The target is a phage tail assembly chaperone from the Pseudomonas syringae group, possibly just one domain of the protein. The starting binder, a nanobody, sits where the target's strands meet a stretch of loop, a site that mixes hydrophobic side chains with acidic ones. Nothing here has been assayed: the structures and all effects on binding are a model's predictions.

Target sequence: MKTQKGHWYAHIQTARVVWIFTQADLPEFNENDIEVIDVTSLAPRPQVGWVVIDGVLEPPPDQSVVELAAVERVWRDGQLTATQWLTGRHRDEIDLGDVLTLTADQYVELLTFRKALRDWPQGAQFPYATHRPSPPDWMAAQAL

Starting nanobody: EVQLVESGGGLVQAGGSLRLSCVASGITIGNNVMAWYRQPPGNERDWVATIPRTLLYYADSVKGRFTVSRDNAKNTLYLQMNSLEPEDTATYYCWDKLYDIWGQGTLVTVSS

Numbering is sequential along each chain, rather than by an antibody scheme. CDR2 supplies much of the starting interface: Pro52 lies against target Trp19, Leu55 against target Val18, and Thr50 hydrogen bonds to the backbone of target Asp25. The binder's Tyr57 hydrogen bonds to target His11 and nestles among the target's His11, Trp19, Leu26 and Ile34. From the framework, Trp47 covers the target's Leu26, Pro27 and Glu28, Asp60 hydrogen bonds to its Asn30, and Lys63 pairs with its Asp33. Lys97 in CDR3 forms a salt bridge with target Asp25.

The first candidate makes three CDR2 substitutions: threonine 50 to arginine, proline 52 to phenylalanine and leucine 55 to phenylalanine. With these in place, the target is predicted to be engaged far worse than by the starting design. No reliable pose emerges. Residues that met the target's Asp25, Trp19 and Val18 have all grown, so crowding is plausible, though none can be blamed individually.

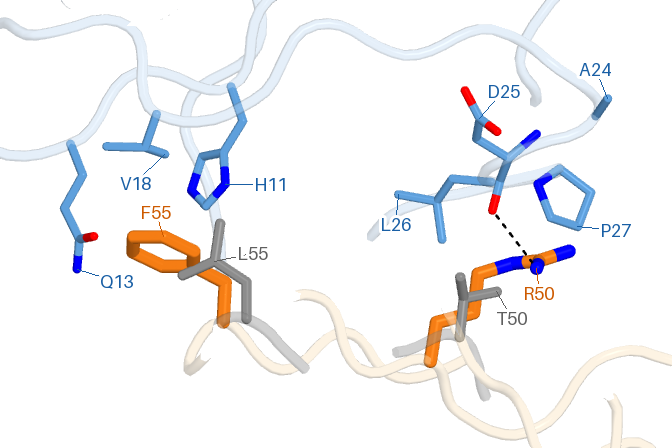
Threonine 50 to arginine and leucine 55 to phenylalanine near target Val18, Asp25 and Leu26, with old side chains gray, new ones orange and target residues blue. The close-ups each come from a single predicted structure, whose polar contacts are dashed; the discussion ignores those that don't recur across predictions.

Next, the starting binder is altered by leucine 55 to alanine and tyrosine 57 to isoleucine. Its predicted grip is thereby greatly loosened, and its position becomes uncertain. Alanine offers less surface to target Val18, while isoleucine has neither the hydroxyl for target His11 nor the broad ring that lay against target Trp19. Either loss could matter.

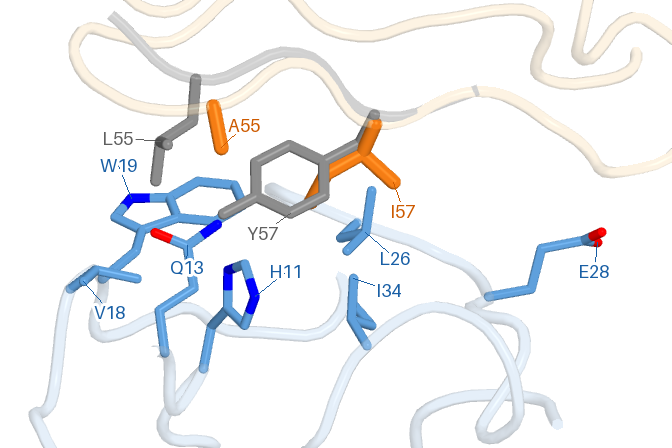
Tyrosine 57 to isoleucine and leucine 55 to alanine, overlaid on the earlier pose near target His11, Val18 and Trp19.

With proline 52 to leucine, computed binding comes out stronger than for the starting design. Leucine keeps the contact with target Trp19, and the binder's Val33 now joins it, suggesting a better hydrophobic fit around the indole. The gain comes even though binder Thr50 loses its hydrogen bond and binder Asp60 approaches the similarly charged Glu28 of the target. This becomes the best design so far.

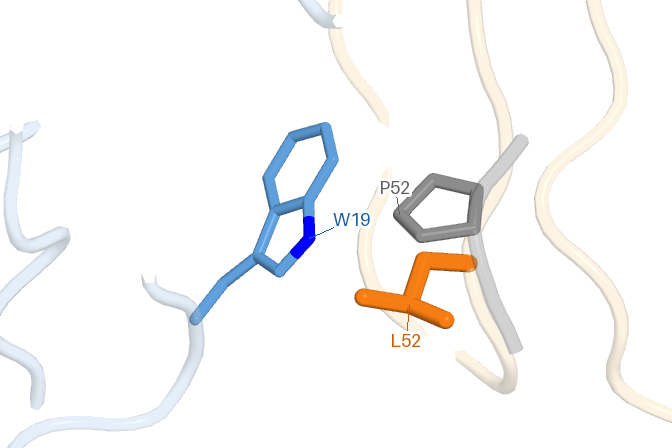
Proline 52 to leucine beside target Trp19.

Building on it, the next candidate takes leucine 52 to glutamine and tyrosine 57 to serine. Basically, the pair pushes predicted binding far downward, leaving no dependable pose. Both original side chains touched target Trp19. A polar amide and a short serine presumably make poor cover for that ring, and serine is probably too short to reach target His11.

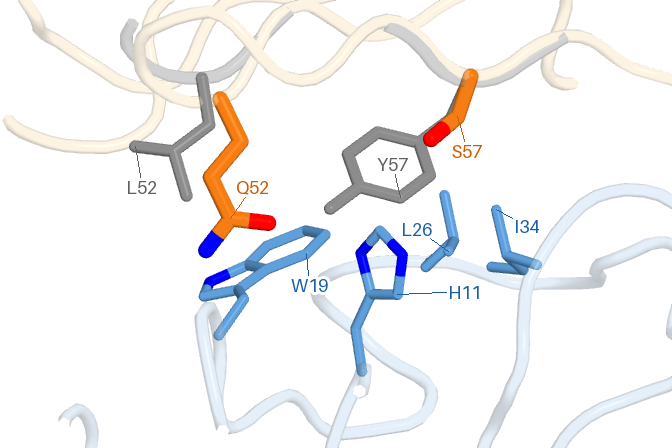
Tyrosine 57 to serine and leucine 52 to glutamine, overlaid on the earlier pose by target His11, Trp19, Leu26 and Ile34.

Arginine 53 to asparagine with tyrosine 57 to phenylalanine probably impairs binding severely, according to the model. Again the nanobody cannot be placed with confidence. In the best design so far, Arg53 hydrogen bonds to the backbone of target Val18, which the shorter asparagine may not reach. Phenylalanine keeps the ring but cannot hydrogen bond to target His11. The two effects cannot be separated.

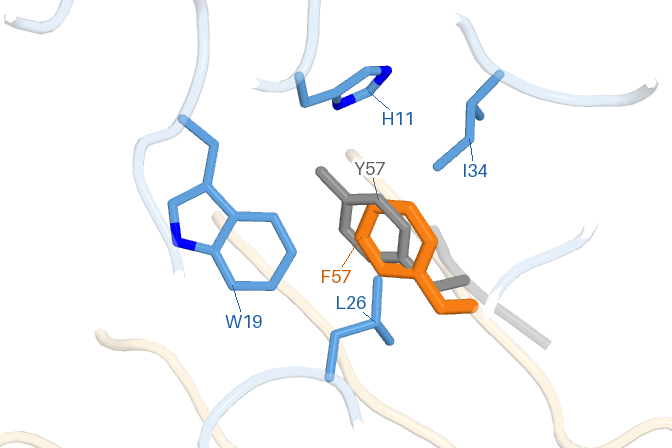
Tyrosine 57 to phenylalanine among target His11, Trp19, Leu26 and Ile34.

With leucine 52 to glycine and alanine 59 to leucine in place, modelled engagement is far worse than for the best design so far. There is no trustworthy pose to inspect. Glycine leaves no side chain for target Trp19 and may make CDR2 floppier, while leucine adds bulk where alanine only grazed target Glu28.

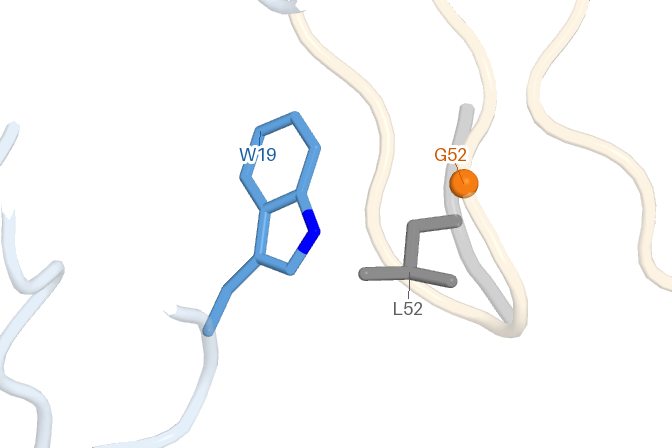
Leucine 52 to glycine next to target Trp19.

The binder is then altered in CDR3, by lysine 97 to arginine. Its predicted grip stays about as it was. Arginine lies against target Asp25 and forms the salt bridge just as lysine did, so either long, positive side chain seems to serve. Binder Asp60 loses its packing against target Asn30 at no evident cost. The substitution is not carried forward here.

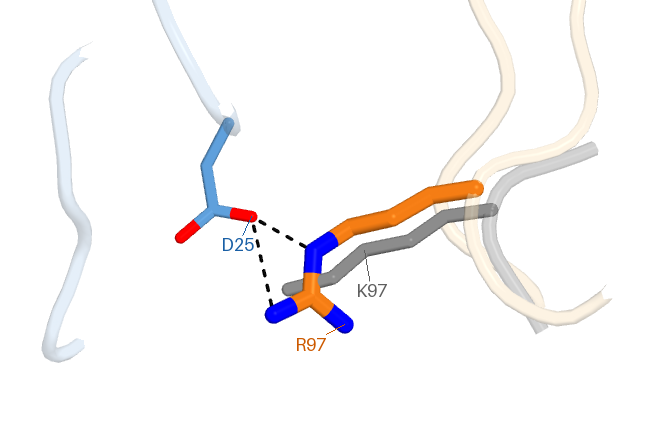
Lysine 97 to arginine opposite target Asp25.

With threonine 50 to arginine alone, computed binding comes out far weaker than for the best design so far. Threonine only brushes the target's Trp19, Asp25 and Leu26, yet replacing it leaves no credible pose. The nearby aspartate might seem to invite a positive charge, but there is probably too little room for arginine. This substitution could by itself account for the first candidate's result.

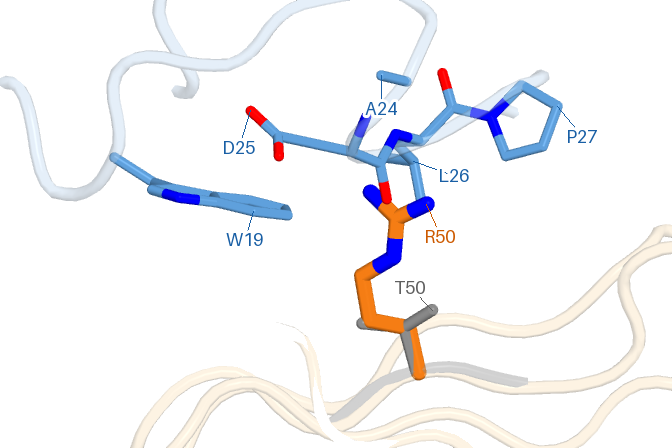
Threonine 50 to arginine, overlaid on the earlier pose near target Trp19, Asp25 and Leu26.

Basically, threonine 50 to leucine pushes predicted binding downward. The pose survives, and leucine makes fuller contact with target Trp19 and Leu26 than threonine did. However, binder Val33 comes away from that tryptophan, and binder Lys97 stops packing against target Asp25. The larger side chain seems to gain its contacts at its neighbours' expense, consistent with limited space at position 50. Threonine stays.

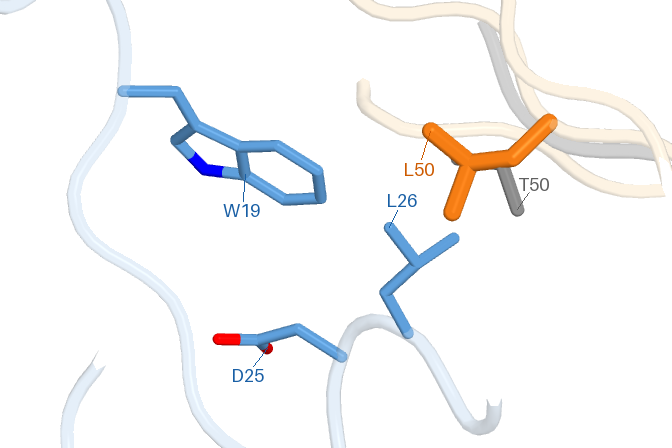
Threonine 50 to leucine among target Trp19, Asp25 and Leu26.

Threonine 28 to asparagine in CDR1, threonine 54 to aspartate in CDR2 and lysine 97 to arginine together probably improve binding, the model suggests. Arg97 keeps the salt bridge to target Asp25 while its packing moves to target Ala24, and binder Thr50 settles against target Leu26. Positions 28 and 54 make no lasting contact before or after. Since arginine alone was neutral, one or both presumably contribute indirectly, but the contacts do not show how. All three are carried forward in the new best design so far.

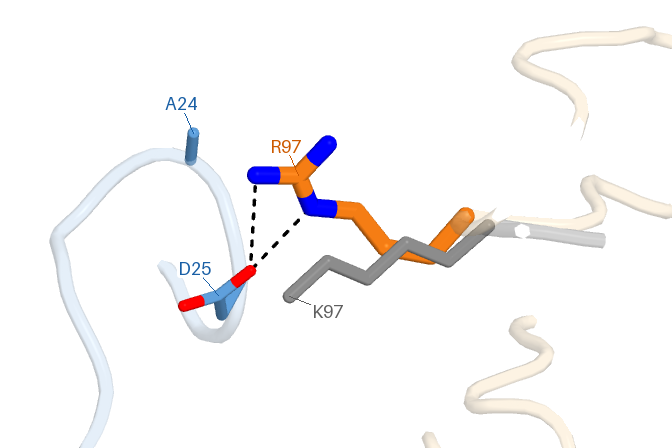
Lysine 97 to arginine beside target Ala24 and Asp25.

With leucine 52 to alanine and arginine 53 to isoleucine in place, the target is predicted to be engaged better than by the best design so far. The pose shifts. Alanine still touches target Trp19, while position 53 trades its hydrogen bond to the target's Val18 backbone for packing on Thr130 and His131, in another target loop. The binder's Val2 now meets target Glu109 and its Gly26 backbone hydrogen bonds to target Asp137, although its Glu1 comes near the similarly charged target Asp105. The wider footprint may explain the gain, which belongs to the pair. Both substitutions are kept.

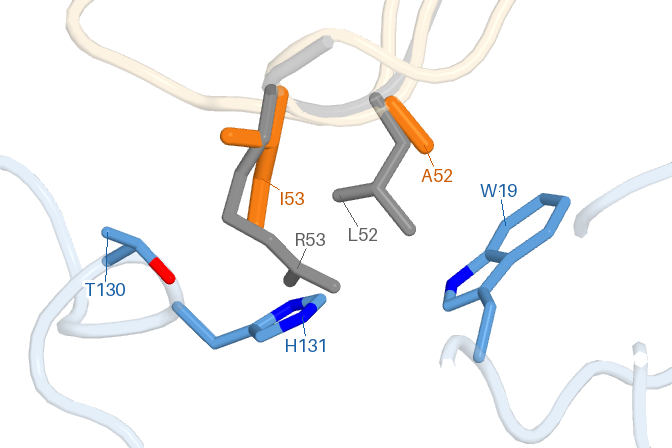
Arginine 53 to isoleucine and leucine 52 to alanine near target Trp19, Thr130 and His131, with the old binder overlaid on the new pose.

This binder is altered by arginine 97 to asparagine. Its modelled grip is thereby loosened. Asparagine still hydrogen bonds to target Asp25, but the salt bridge and the contact with target Ala24 are gone. Given that lysine and arginine performed alike, the position appears to benefit from positive charge and reach, so arginine remains.

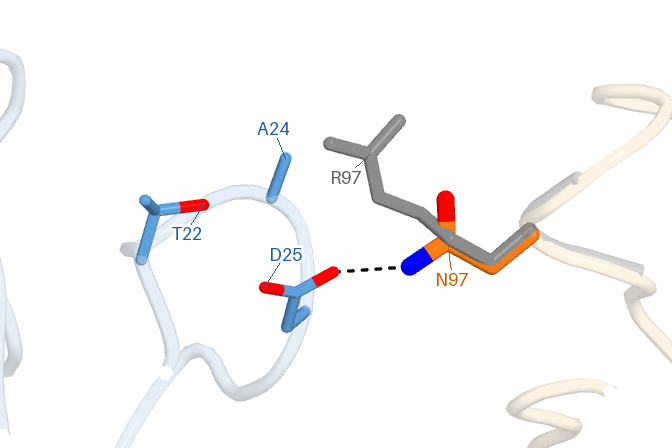
Arginine 97 to asparagine near target Thr22, Ala24 and Asp25.

With tyrosine 57 to arginine, predicted binding comes out far weaker than for the best design so far. No convincing pose remains, and this time position 57 has changed alone. Arginine can donate hydrogen bonds, but a flexible, charged chain is presumably a poor replacement for a ring that both lies among the target's Trp19, Leu26 and Ile34 and presents a hydroxyl to its His11.

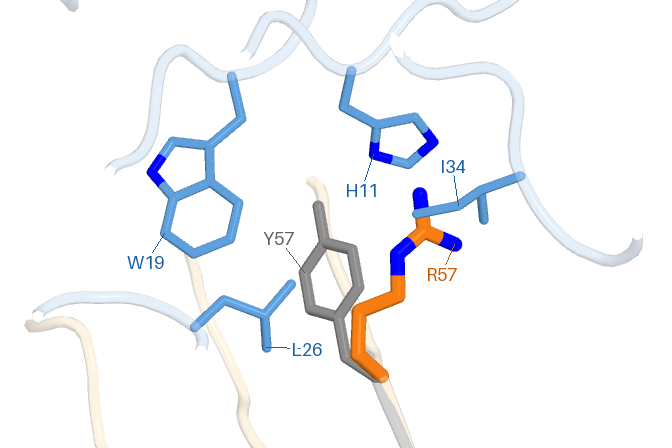
Tyrosine 57 to arginine, overlaid on the earlier pose among target His11, Trp19, Leu26 and Ile34.

Another candidate combines asparagine 32 to arginine in CDR1 with isoleucine 53 to glycine and leucine 56 to lysine in CDR2. Basically, these push computed binding far downward. Position 32 loses its hydrogen bond to target Ser134, and position 53 its packing on target Thr130 and His131; position 56 has no stable contact either way. The binder's Val2 and Gly26 also let go, as though this side of the interface has peeled away.

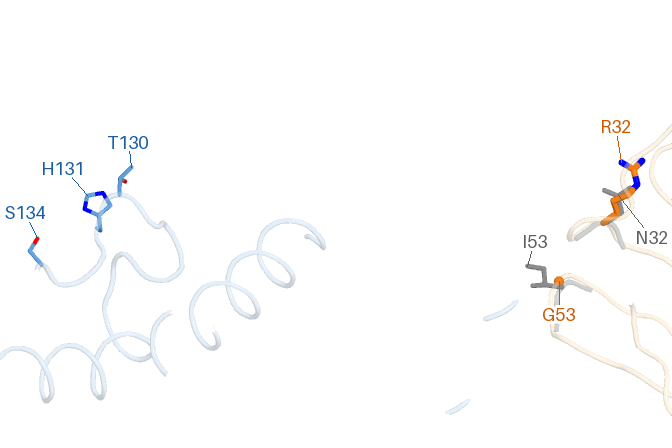
Isoleucine 53 to glycine and asparagine 32 to arginine near target Thr130, His131 and Ser134.

Asparagine 32 to arginine and leucine 56 to lysine, with isoleucine 53 retained, probably impair binding too, though the predicted drop is smaller. Arginine merely skims target Ser134, lysine finds no steady partner, and binder Gly26 loses its hydrogen bond. New packing, of binder Ile27 on target Pro136 and binder Arg97 on target Asp25, evidently does not compensate. The previous candidate differs only by glycine 53, so isoleucine there matters, at least in this background.

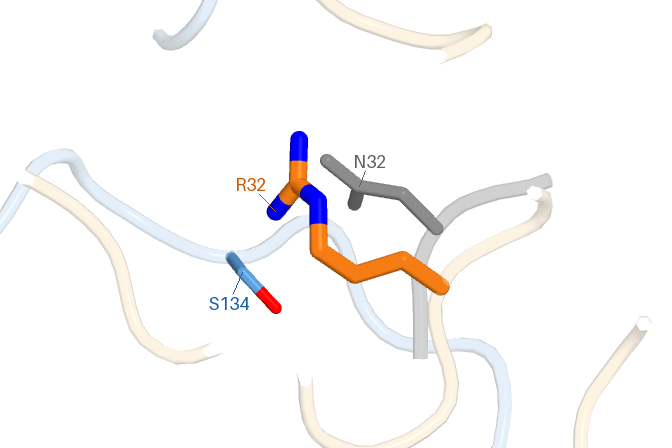
Asparagine 32 to arginine beside target Ser134.

With asparagine 31 to aspartate in CDR1 and leucine 98 to glutamate in CDR3, the target is predicted to be engaged about as well as by the best design so far. Position 31 loses its hydrogen bond to the backbone of target Thr130, and position 98 its glancing contacts with the target's Thr112, Ala116 and Ser134. The pose shifts, releasing binder Val2 and Gly26 but also easing the charge conflict between binder Glu1 and target Asp105. The contacts do not fully explain the even result, and neither substitution is kept.

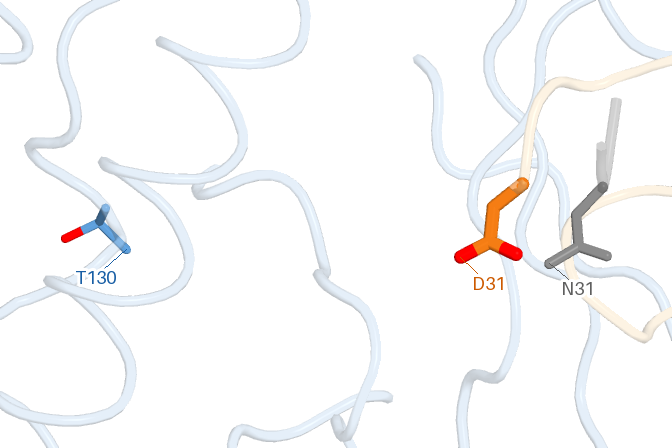
Asparagine 31 to aspartate near target Thr130.

The best design so far is also altered by tyrosine 57 to phenylalanine and arginine 97 to phenylalanine. Its predicted grip is thereby greatly loosened, and no pose can be assigned reliably. The pair removes both the hydroxyl that bonded to target His11 and the charge that paired with target Asp25. Phenylalanine 57 has again accompanied a large loss, but never alone, so the hydroxyl's importance remains an inference.

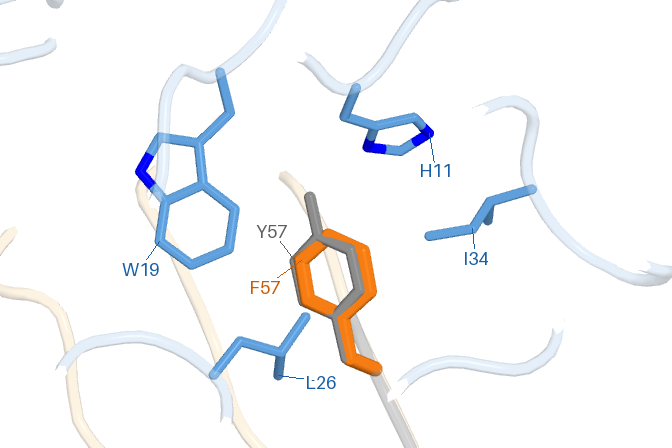
Tyrosine 57 to phenylalanine, overlaid on the earlier pose by target His11, Trp19, Leu26 and Ile34.

The best design overall carries threonine 28 to asparagine, proline 52 to alanine, arginine 53 to isoleucine, threonine 54 to aspartate and lysine 97 to arginine. It is predicted to bind far better than the starting nanobody, with a confidently modelled interface.

Final nanobody: EVQLVESGGGLVQAGGSLRLSCVASGINIGNNVMAWYRQPPGNERDWVATIAIDLLYYADSVKGRFTVSRDNAKNTLYLQMNSLEPEDTATYYCWDRLYDIWGQGTLVTVSS

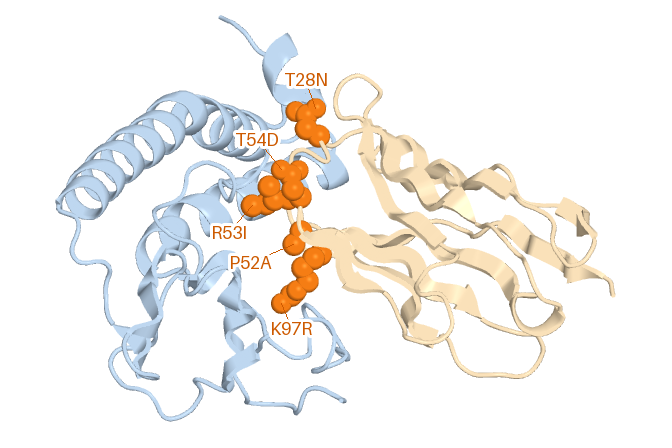
The whole final complex, with the target pale blue, the binder pale orange and side chains that differ from the start as orange spheres.

For this target, the predictions favor tyrosine at binder position 57, with its ring in the hydrophobic patch around target Trp19 and its hydroxyl available to target His11. Every candidate that replaced it fared far worse. Nearby, they favor the compact threonine at 50 over leucine or arginine, and a nonpolar aliphatic residue at 52: leucine, or alanine when paired with isoleucine 53. That isoleucine covers target Thr130 and His131, while asparagine 32 offers a short polar partner for target Ser134, though neither was varied alone. Position 97 does best with lysine or arginine facing target Asp25. Binder Leu55 stays against target Val18 and Trp19, and the framework's Trp47, Asp60 and Lys63 keep their contacts, but their individual contributions are untested. The changes to avoid, on these predictions, are extra bulk at 50, losing the tyrosine at 57, glycine at 53 and removing the positive charge at 97.